Engineer: The target is a bacterial AAA family ATPase: MVVFFGMIASGKSTLGEAWAEQHRAPYYNTDRVRKELAGLRPTDRRAEAAEQGIYAAGFTEKTYCTLLERAAADFSRGEEMVVLDGSYGRREDREAVRRMAALAGARCVFVLCTCREQEVRRRLALRARDPRSVFDGRWEIYLRQREGFELPDAAESADSLCLDTEQEVGVLLVGLGTEVGL

The starting nanobody, numbered sequentially, is: QVQLVESGGGSVQAGGSLRLSCAASGSISSFRILAWFRQAPGKGREGVAVIVGIPMYYDAVKGRFTISQDNAKNTLYLQMNSLKPEDTAMYYCAADANSLILRMGNGDDDYDYWGQGTQVTVSS

Folding the sequences together gives this model.
């Protein structure tokens, strides 16, 4: 199990998709699953304040459970690797992944994706069709995620990695493959 | 090889403030990760704050401490406000220069360079 995690616009989806494609692994993204559970298309956009709508805590919990159910099904079918992509800012949510992977006989690697605050602002602006309106809302989500983000602690040091997504994706993929023994 | 030297420790009453400095003998702008750790008597070393792309904080110090760097002075800072007796510890700065990818956590074996430490004592 490989989990790409971090704040909004941290580059986790770009790196996570590239890693999953390289290893021909199933890939699950929390943003896509949220939209599926809400009956939305993956490309639908919504301006949101933190803790509202499909990003509310209860809906977030359902989303994470859905990702774990899909990953468990894939391992039961003989998949050797599953890739998850989500904020996973709470240790409790990361521990839930570890418990599921242990039951499936799989190891976990958590990859904290980071970038400078200026780069987050730039990436959020590039994503928006109306960057001033949507950017302000998404920036608010970033600030709330940063405030509530629980860094990996000593109990998590065995399976928790950190990298800078301002580095070139190909270089990061090679380095990550070396670090995890692939 | 880089040397890290902490300063600014001392004794202060609860509610007080201190500013720790960590001077590097080389360029701190070349490090990917800069951090402060602390160790109270009889306890393990624990993370306090880290710069990994952005400043990030462990739960015990969020909203009270601020980590920053001054690349021109090759110095890492820890501004400590609203100090509590529980903050009493030896404070260490740490840096990692060579890792494209770093292991995270409170483990003290993951960083390339460590300072000697500076004592902070907070009296009630």
């Amino acid at each position: 199990m490989v989990v790409f995690f971090g704040m909004i616009a941290s580059g986790k989806s770009t790196l996570g998709e590239a890693w999953a494609e390289q290893h021909r692994a199933p890939y699950y993204n929390t943003d896509r699953v949220r939209k599926e559970l809400a009956g939305l298309r993956p490309t639908d956009r919504r301006a949101e304040a933190a803790e509202q709508g499909i990003y509310a805590a209860g809906f977030t919990e359902k989303t994470y459970c859905t990702l774990l159910e899909r990953a468990a099904a894939d391992f039961s079918r003989g998949e050797e690797m599953v890739v998850l992509d989500g904020s996973y800012g709470r240790r409790e949510d990361r521990e839930a992944v570890r418990r599921m992977a242990a039951l499936a006989g799989a190891r976990c690697v958590f990859v904290l994706c980071t970038c400078r605050e200026q780069e987050v602002r730039r990436r959020l602006a590039l994503r928006a069709r109306d960057p001033r309106s949507v950017f302000d809302g998404r920036w608010e989500i970033y600030l709330r995620q940063r405030e509530g983000f629980e860094l990996p602690d000593a109990a998590e040091s065995a399976d928790s990695l950190c990298l800078d997504t301002e580095q070139e994706v190909g270089v990061l993929l090679v380095g990550l493959g070396t670090e995890v023994g692939l | 090889q880089v040397q890290l030297v902490e300063s600014g420790g001392g004794s202060v009453q609860a509610g007080g403030s201190l500013r720790l400095s960590c001077a590097a003998s080389g360029s701190i702008s070349s490090f990917r990760i800069l951090a402060w750790f602390r160790q109270a008597p009889g306890k393990g070393r624990e993370g306090v704050a880290v710069i990994v792309g952005i400043p990030m904080y462990y739960d015990a110090v969020k909203g009270r401490f601020t980590i920053s760097q001054d690349n021109a002075k090759n110095t890492l800072y820890l501004q400590m406000n609203s100090l509590k007796p529980e903050d009493t510890a030896m404070y260490y700065c740490a840096a990692d220069a060579n890792s494209l990818i770093l292991r995270m956590g409170n483990g003290d074996d993951d960083y390339d360079y460590w300072g000697q430490g500076t004592q902070v004592t907070v009296s009630s």

Analyst: All structures and changes in binding discussed here are computed, not measured.

Engineer: Binder Gly53 grazes target Cys115 and Arg116, and binder Leu100 rests on target Gln167 and Val171. Would a G53D, L100V variant lose grip?

Analyst: Yes, its predicted grip loosens. Val100 touches target Val171 and Leu172. Asp53 hydrogen-bonds to target Thr114 and Cys115 but sits near Asp164 and Glu166. Charge repulsion may outweigh the new bonds, though neither substitution is isolated. The starting design remains the baseline.

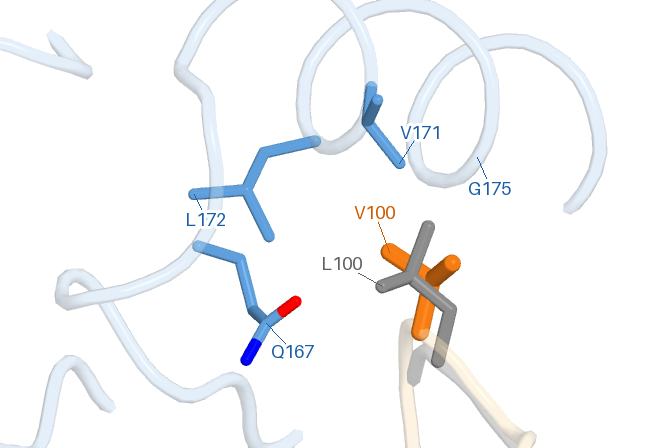
L100V, with the old side chain gray, the new one orange, and target Gln167, Val171 and Leu172 blue. Dashes in these pictures mark polar contacts in a single prediction; only those that persist from model to model count as bonds in the text.

Engineer: Binder Ile54 contacts target Met7, Glu117 and Arg146; binder Tyr58 meets target Leu151 and Pro152; binder Ile101 lies between a target strand and helix. How do I54E, Y58L and I101W together change binding?

Analyst: They erode predicted binding severely, leaving no reliable pose. Charge at a hydrophobic contact, a lost ring or crowding could each be responsible.

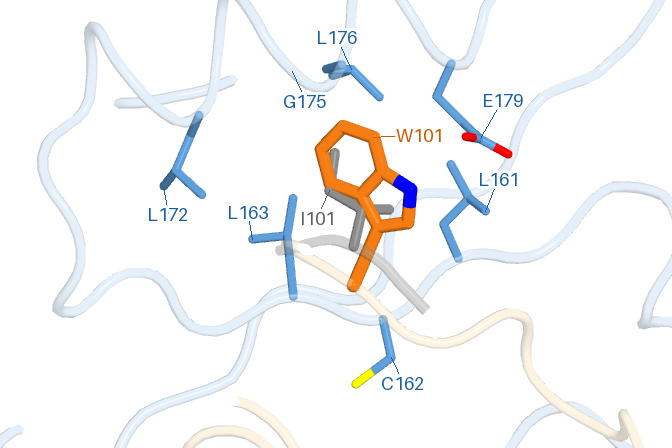
I101W with target Leu161, Leu163, Gly175, Leu176 and Glu179.

Engineer: Binder Met104, in CDR3, touches target Pro152, Ser160 and Cys162. Is M104L neutral?

Analyst: Yes, it is predicted to be, so the baseline stands. Leucine keeps those contacts and the backbone bond to target Ser160, and adds Leu112. Either hydrophobic side chain seems to fit.

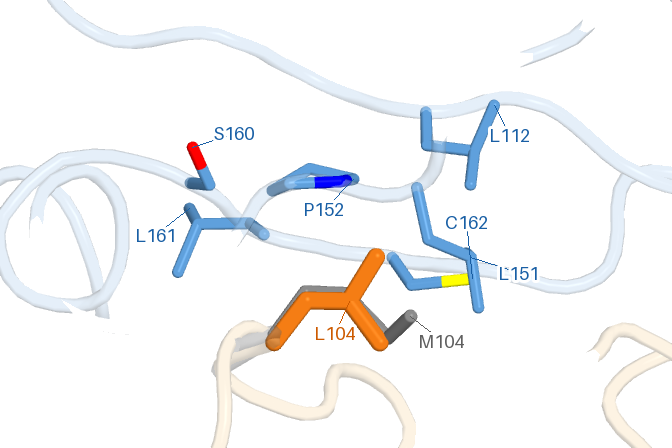
M104L with target Leu112, Pro152, Ser160 and Cys162.

Engineer: Binder Arg32 forms a salt bridge with target Asp164 and a hydrogen bond with Gln167, while binder Met56 covers target Phe149 and Leu151. Does combining R32K, M56L and M104L improve or worsen binding?

Analyst: Neither; it looks neutral in the predictions. Lys32 only brushes target Gln167, Leu56 retains just target Leu151, and Leu104 adds target Leu112 and Leu161. The losses may be minor or offset by the gains.

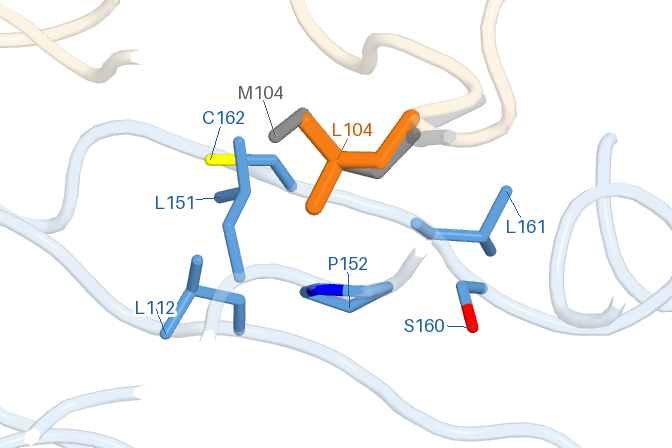
M104L with target Leu112, Pro152, Leu161 and Cys162.

Engineer: Binder Leu102 pairs its backbone with target Cys162. With L102Y, plus R32V replacing that same arginine, is binding up, down or flat?

Analyst: Flat, as modelled. Tyr102 keeps the backbone bond, and Val32 makes no lasting contact, suggesting that the salt bridge is dispensable.

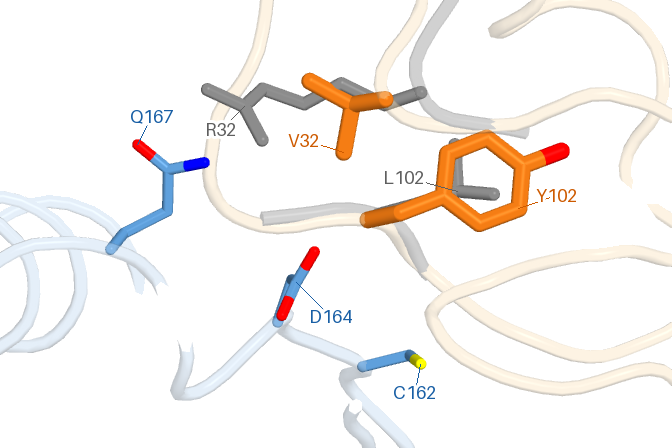
L102Y and R32V with target Cys162, Asp164 and Gln167.

Engineer: How do you rate L102V alone, at that backbone contact?

Analyst: Most likely neutral for predicted binding. The bond to target Cys162 persists, presumably because it needs no particular side chain. Binder Arg32 loses its salt bridge without evident cost.

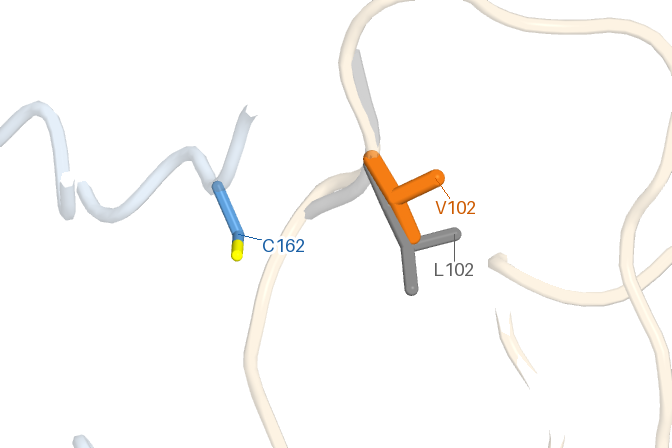
L102V with target Cys162.

Engineer: Binder Val52, in CDR2, sits against target Thr114 and Cys162, with its backbone bonded to Thr114. Would V52W lose grip?

Analyst: Yes, its grip is expected to loosen. Trp52 lies on target Cys162, Leu163 and Asp164 but loses the Thr114 bond. Binder Arg32, Ile54 and Met56 each lose a contact too, so the bulky ring may displace its neighbours.

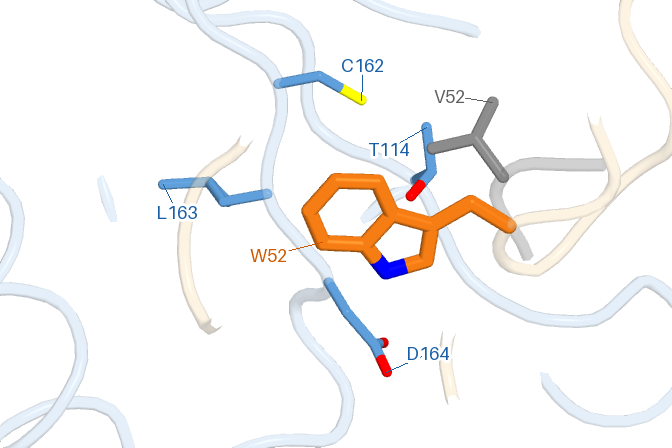
V52W with target Thr114, Cys162, Leu163 and Asp164.

Engineer: Binder Tyr57 skims target Leu151. Binder Ile101 and Arg103 both contact target Leu161 and Glu179, with the arginine and glutamate forming a salt bridge. Briefly, what do Y57L, I101L and R103F do?

Analyst: They sharply erode predicted binding. No dependable pose emerges, so contacts cannot explain it. Losing the salt bridge is plausible, but any of the three could contribute.

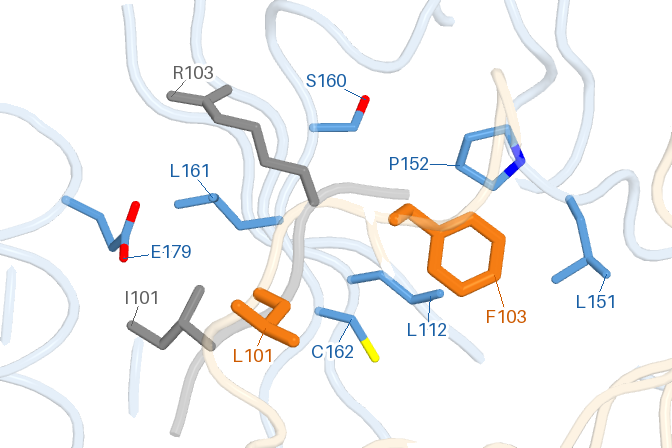
I101L and R103F with target Leu161, Cys162 and Glu179.

Engineer: Binder Gly105 lightly touches the target loop around Ala154. Is G105N neutral when joined by I54F, beside target Met7, and L102W, beside target Cys162?

Analyst: Yes, the computed effect is neutral, and the baseline is still the starting design. Phe54 keeps target Met7 and Glu117, Trp102 adds packing against target Cys162, and Asn105 grazes target Ser157. Binder Met104 loses its bond to target Ser160, so gains and losses may cancel.

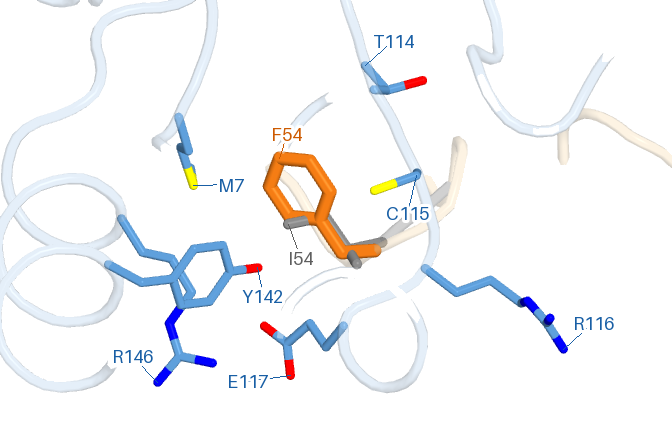
I54F with target Met7, Glu117 and Arg146.

Engineer: Binder Tyr58 lies on target Leu151 and bonds to the Pro152 backbone. Binder Ile101 meets target Leu161, Leu163, Gly175, Leu176 and Glu179. Do Y58W and I101P improve or worsen binding?

Analyst: They improve predicted binding and become the baseline. Trp58 keeps both interactions, and Pro101 occupies much the same site. A broader ring or a stiffer CDR3 might help, but the contacts do not show which.

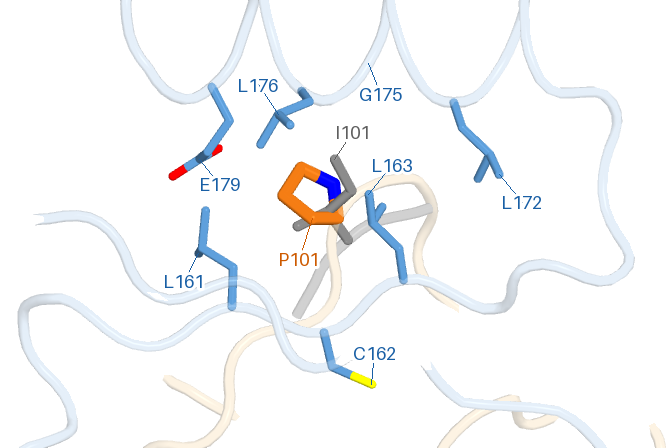
I101P with target Leu161, Leu163, Gly175 and Glu179.

Engineer: Binder Asn106, in CDR3, scarcely reaches target Ala154. Up, down or flat after N106F?

Analyst: Up, by prediction, and it joins the baseline. Phe106 settles against target Asp153 and Ala154. The ring probably covers loop surface that the smaller, polar asparagine leaves exposed.

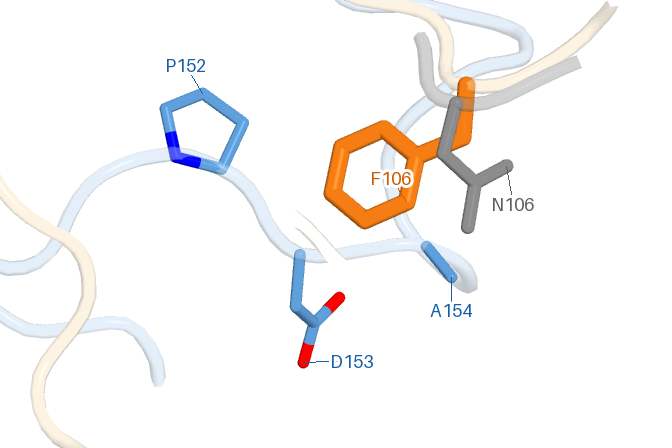
N106F with target Pro152, Asp153 and Ala154.

Engineer: Binder Leu102 still pairs with target Cys162. How does L102V rate on this baseline?

Analyst: Most likely harmful to predicted binding, so leucine stays. The backbone bond remains, and binder Arg103 gains contact with target Leu161, which does not explain the decline. The same substitution is neutral in the starting design, so context seems to matter, perhaps the adjacent proline.

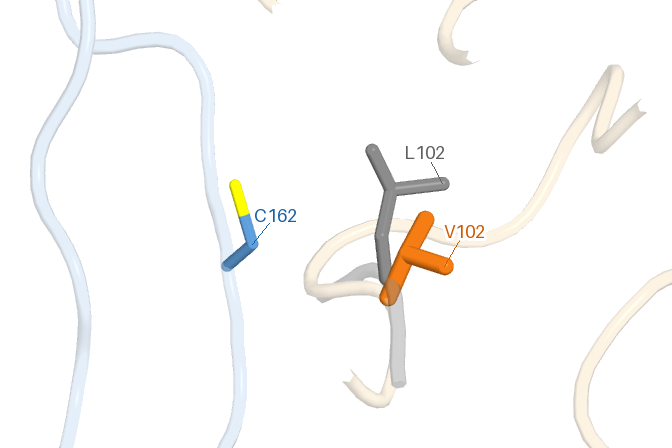
L102V with target Cys162.

Engineer: Binder Arg32 now bonds only to target Gln167, and binder Pro101 sits between the target's Leu161 strand and Gly175 helix. Would R32Y and P101L, together with L102V, lose grip?

Analyst: No, the modelled grip tightens, and all three enter the baseline. Tyr32, in CDR1, lies along target Cys162, Leu163 and Asp164, hydrogen-bonding to Thr114 and the backbones of Leu163 and Asp164. Leu101 contacts target Leu161, Leu163, Leu176 and Glu179, and Val102 keeps its backbone bond. Tyrosine's ring and hydroxyl appear well suited to this strand, but no variant isolates their contribution.

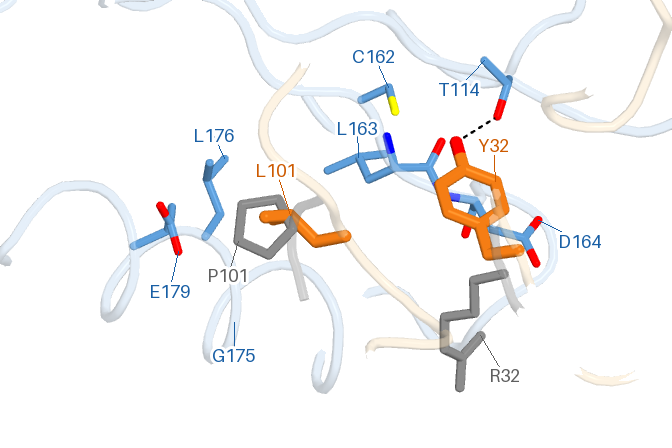
P101L and R32Y with target Thr114, Leu163, Asp164, Leu176 and Glu179.

Engineer: Binder Pro55 just brushes target Arg146, and binder Val102 pairs with target Cys162. How do P55T and V102I change binding?

Analyst: They erode predicted binding, although Thr55 gains hydrogen bonds to target Arg146 and Ile102 keeps the pairing. The contacts offer no explanation; proline may help hold CDR2 in shape.

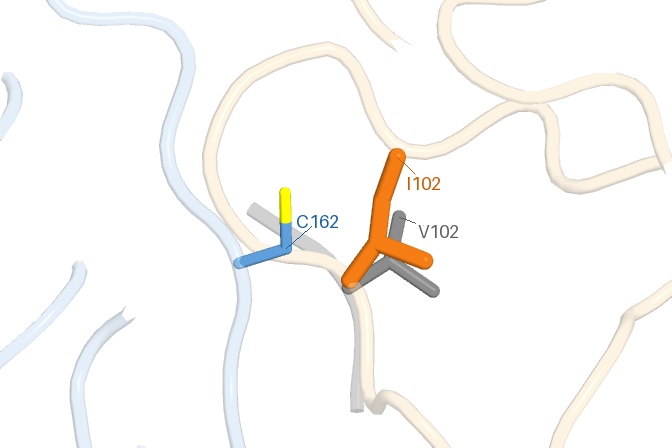
V102I with target Cys162.

Engineer: Binder Ile54, Met56 and Trp58 cover a target patch including Met7, Arg146, Phe149 and Leu151. Is the combination I54S, M56A and W58L neutral?

Analyst: No, it is predicted to be highly detrimental, with no trustworthy pose. Shrinking all three side chains probably removes much of CDR2's hydrophobic contact.

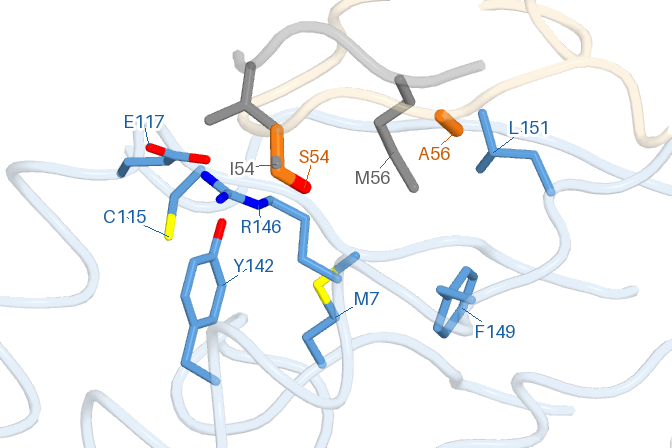
I54S and M56A with target Met7, Arg146, Phe149 and Leu151.

Engineer: Which design is best overall?

Analyst: The one carrying R32Y, Y58W, I101L, L102V and N106F, which has a confidently modelled interface and far better predicted binding than the start: QVQLVESGGGSVQAGGSLRLSCAASGSISSFYILAWFRQAPGKGREGVAVIVGIPMYWDAVKGRFTISQDNAKNTLYLQMNSLKPEDTAMYYCAADANSLLVRMGFGDDDYDYWGQGTQVTVSS

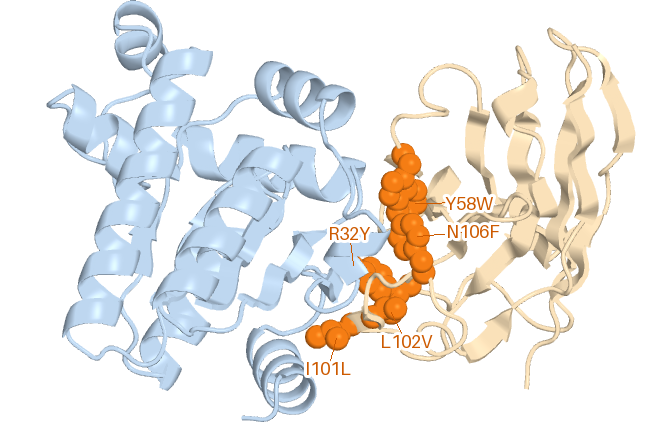
The final complex, with the target pale blue, the binder pale orange and the substituted side chains as orange spheres.

Engineer: What does this target want from a binder?

Analyst: The predictions favor hydrophobic coverage around backbone pairing, with binder positions 100, 102 and 104 bonded to the target strand from Ser160 to Asp164. On the binder, they favor tyrosine at 32, nonpolar residues at 101 and 104, and phenylalanine at 106, the only gain traced to a single substitution. Position 102 accepts several side chains, depending on context. CDR2 fares best with compact Val52, sizeable hydrophobic residues at 54 and 56, and an aromatic hydrogen-bond donor at 58. Keeping binder Gly53, Pro55 and the Arg103 salt bridge to target Glu179 looks prudent, though that evidence comes from combined substitutions. The predictions disfavor bulk at 52, acidic residues at 53 or 54, and stripping CDR2's hydrophobic side chains together.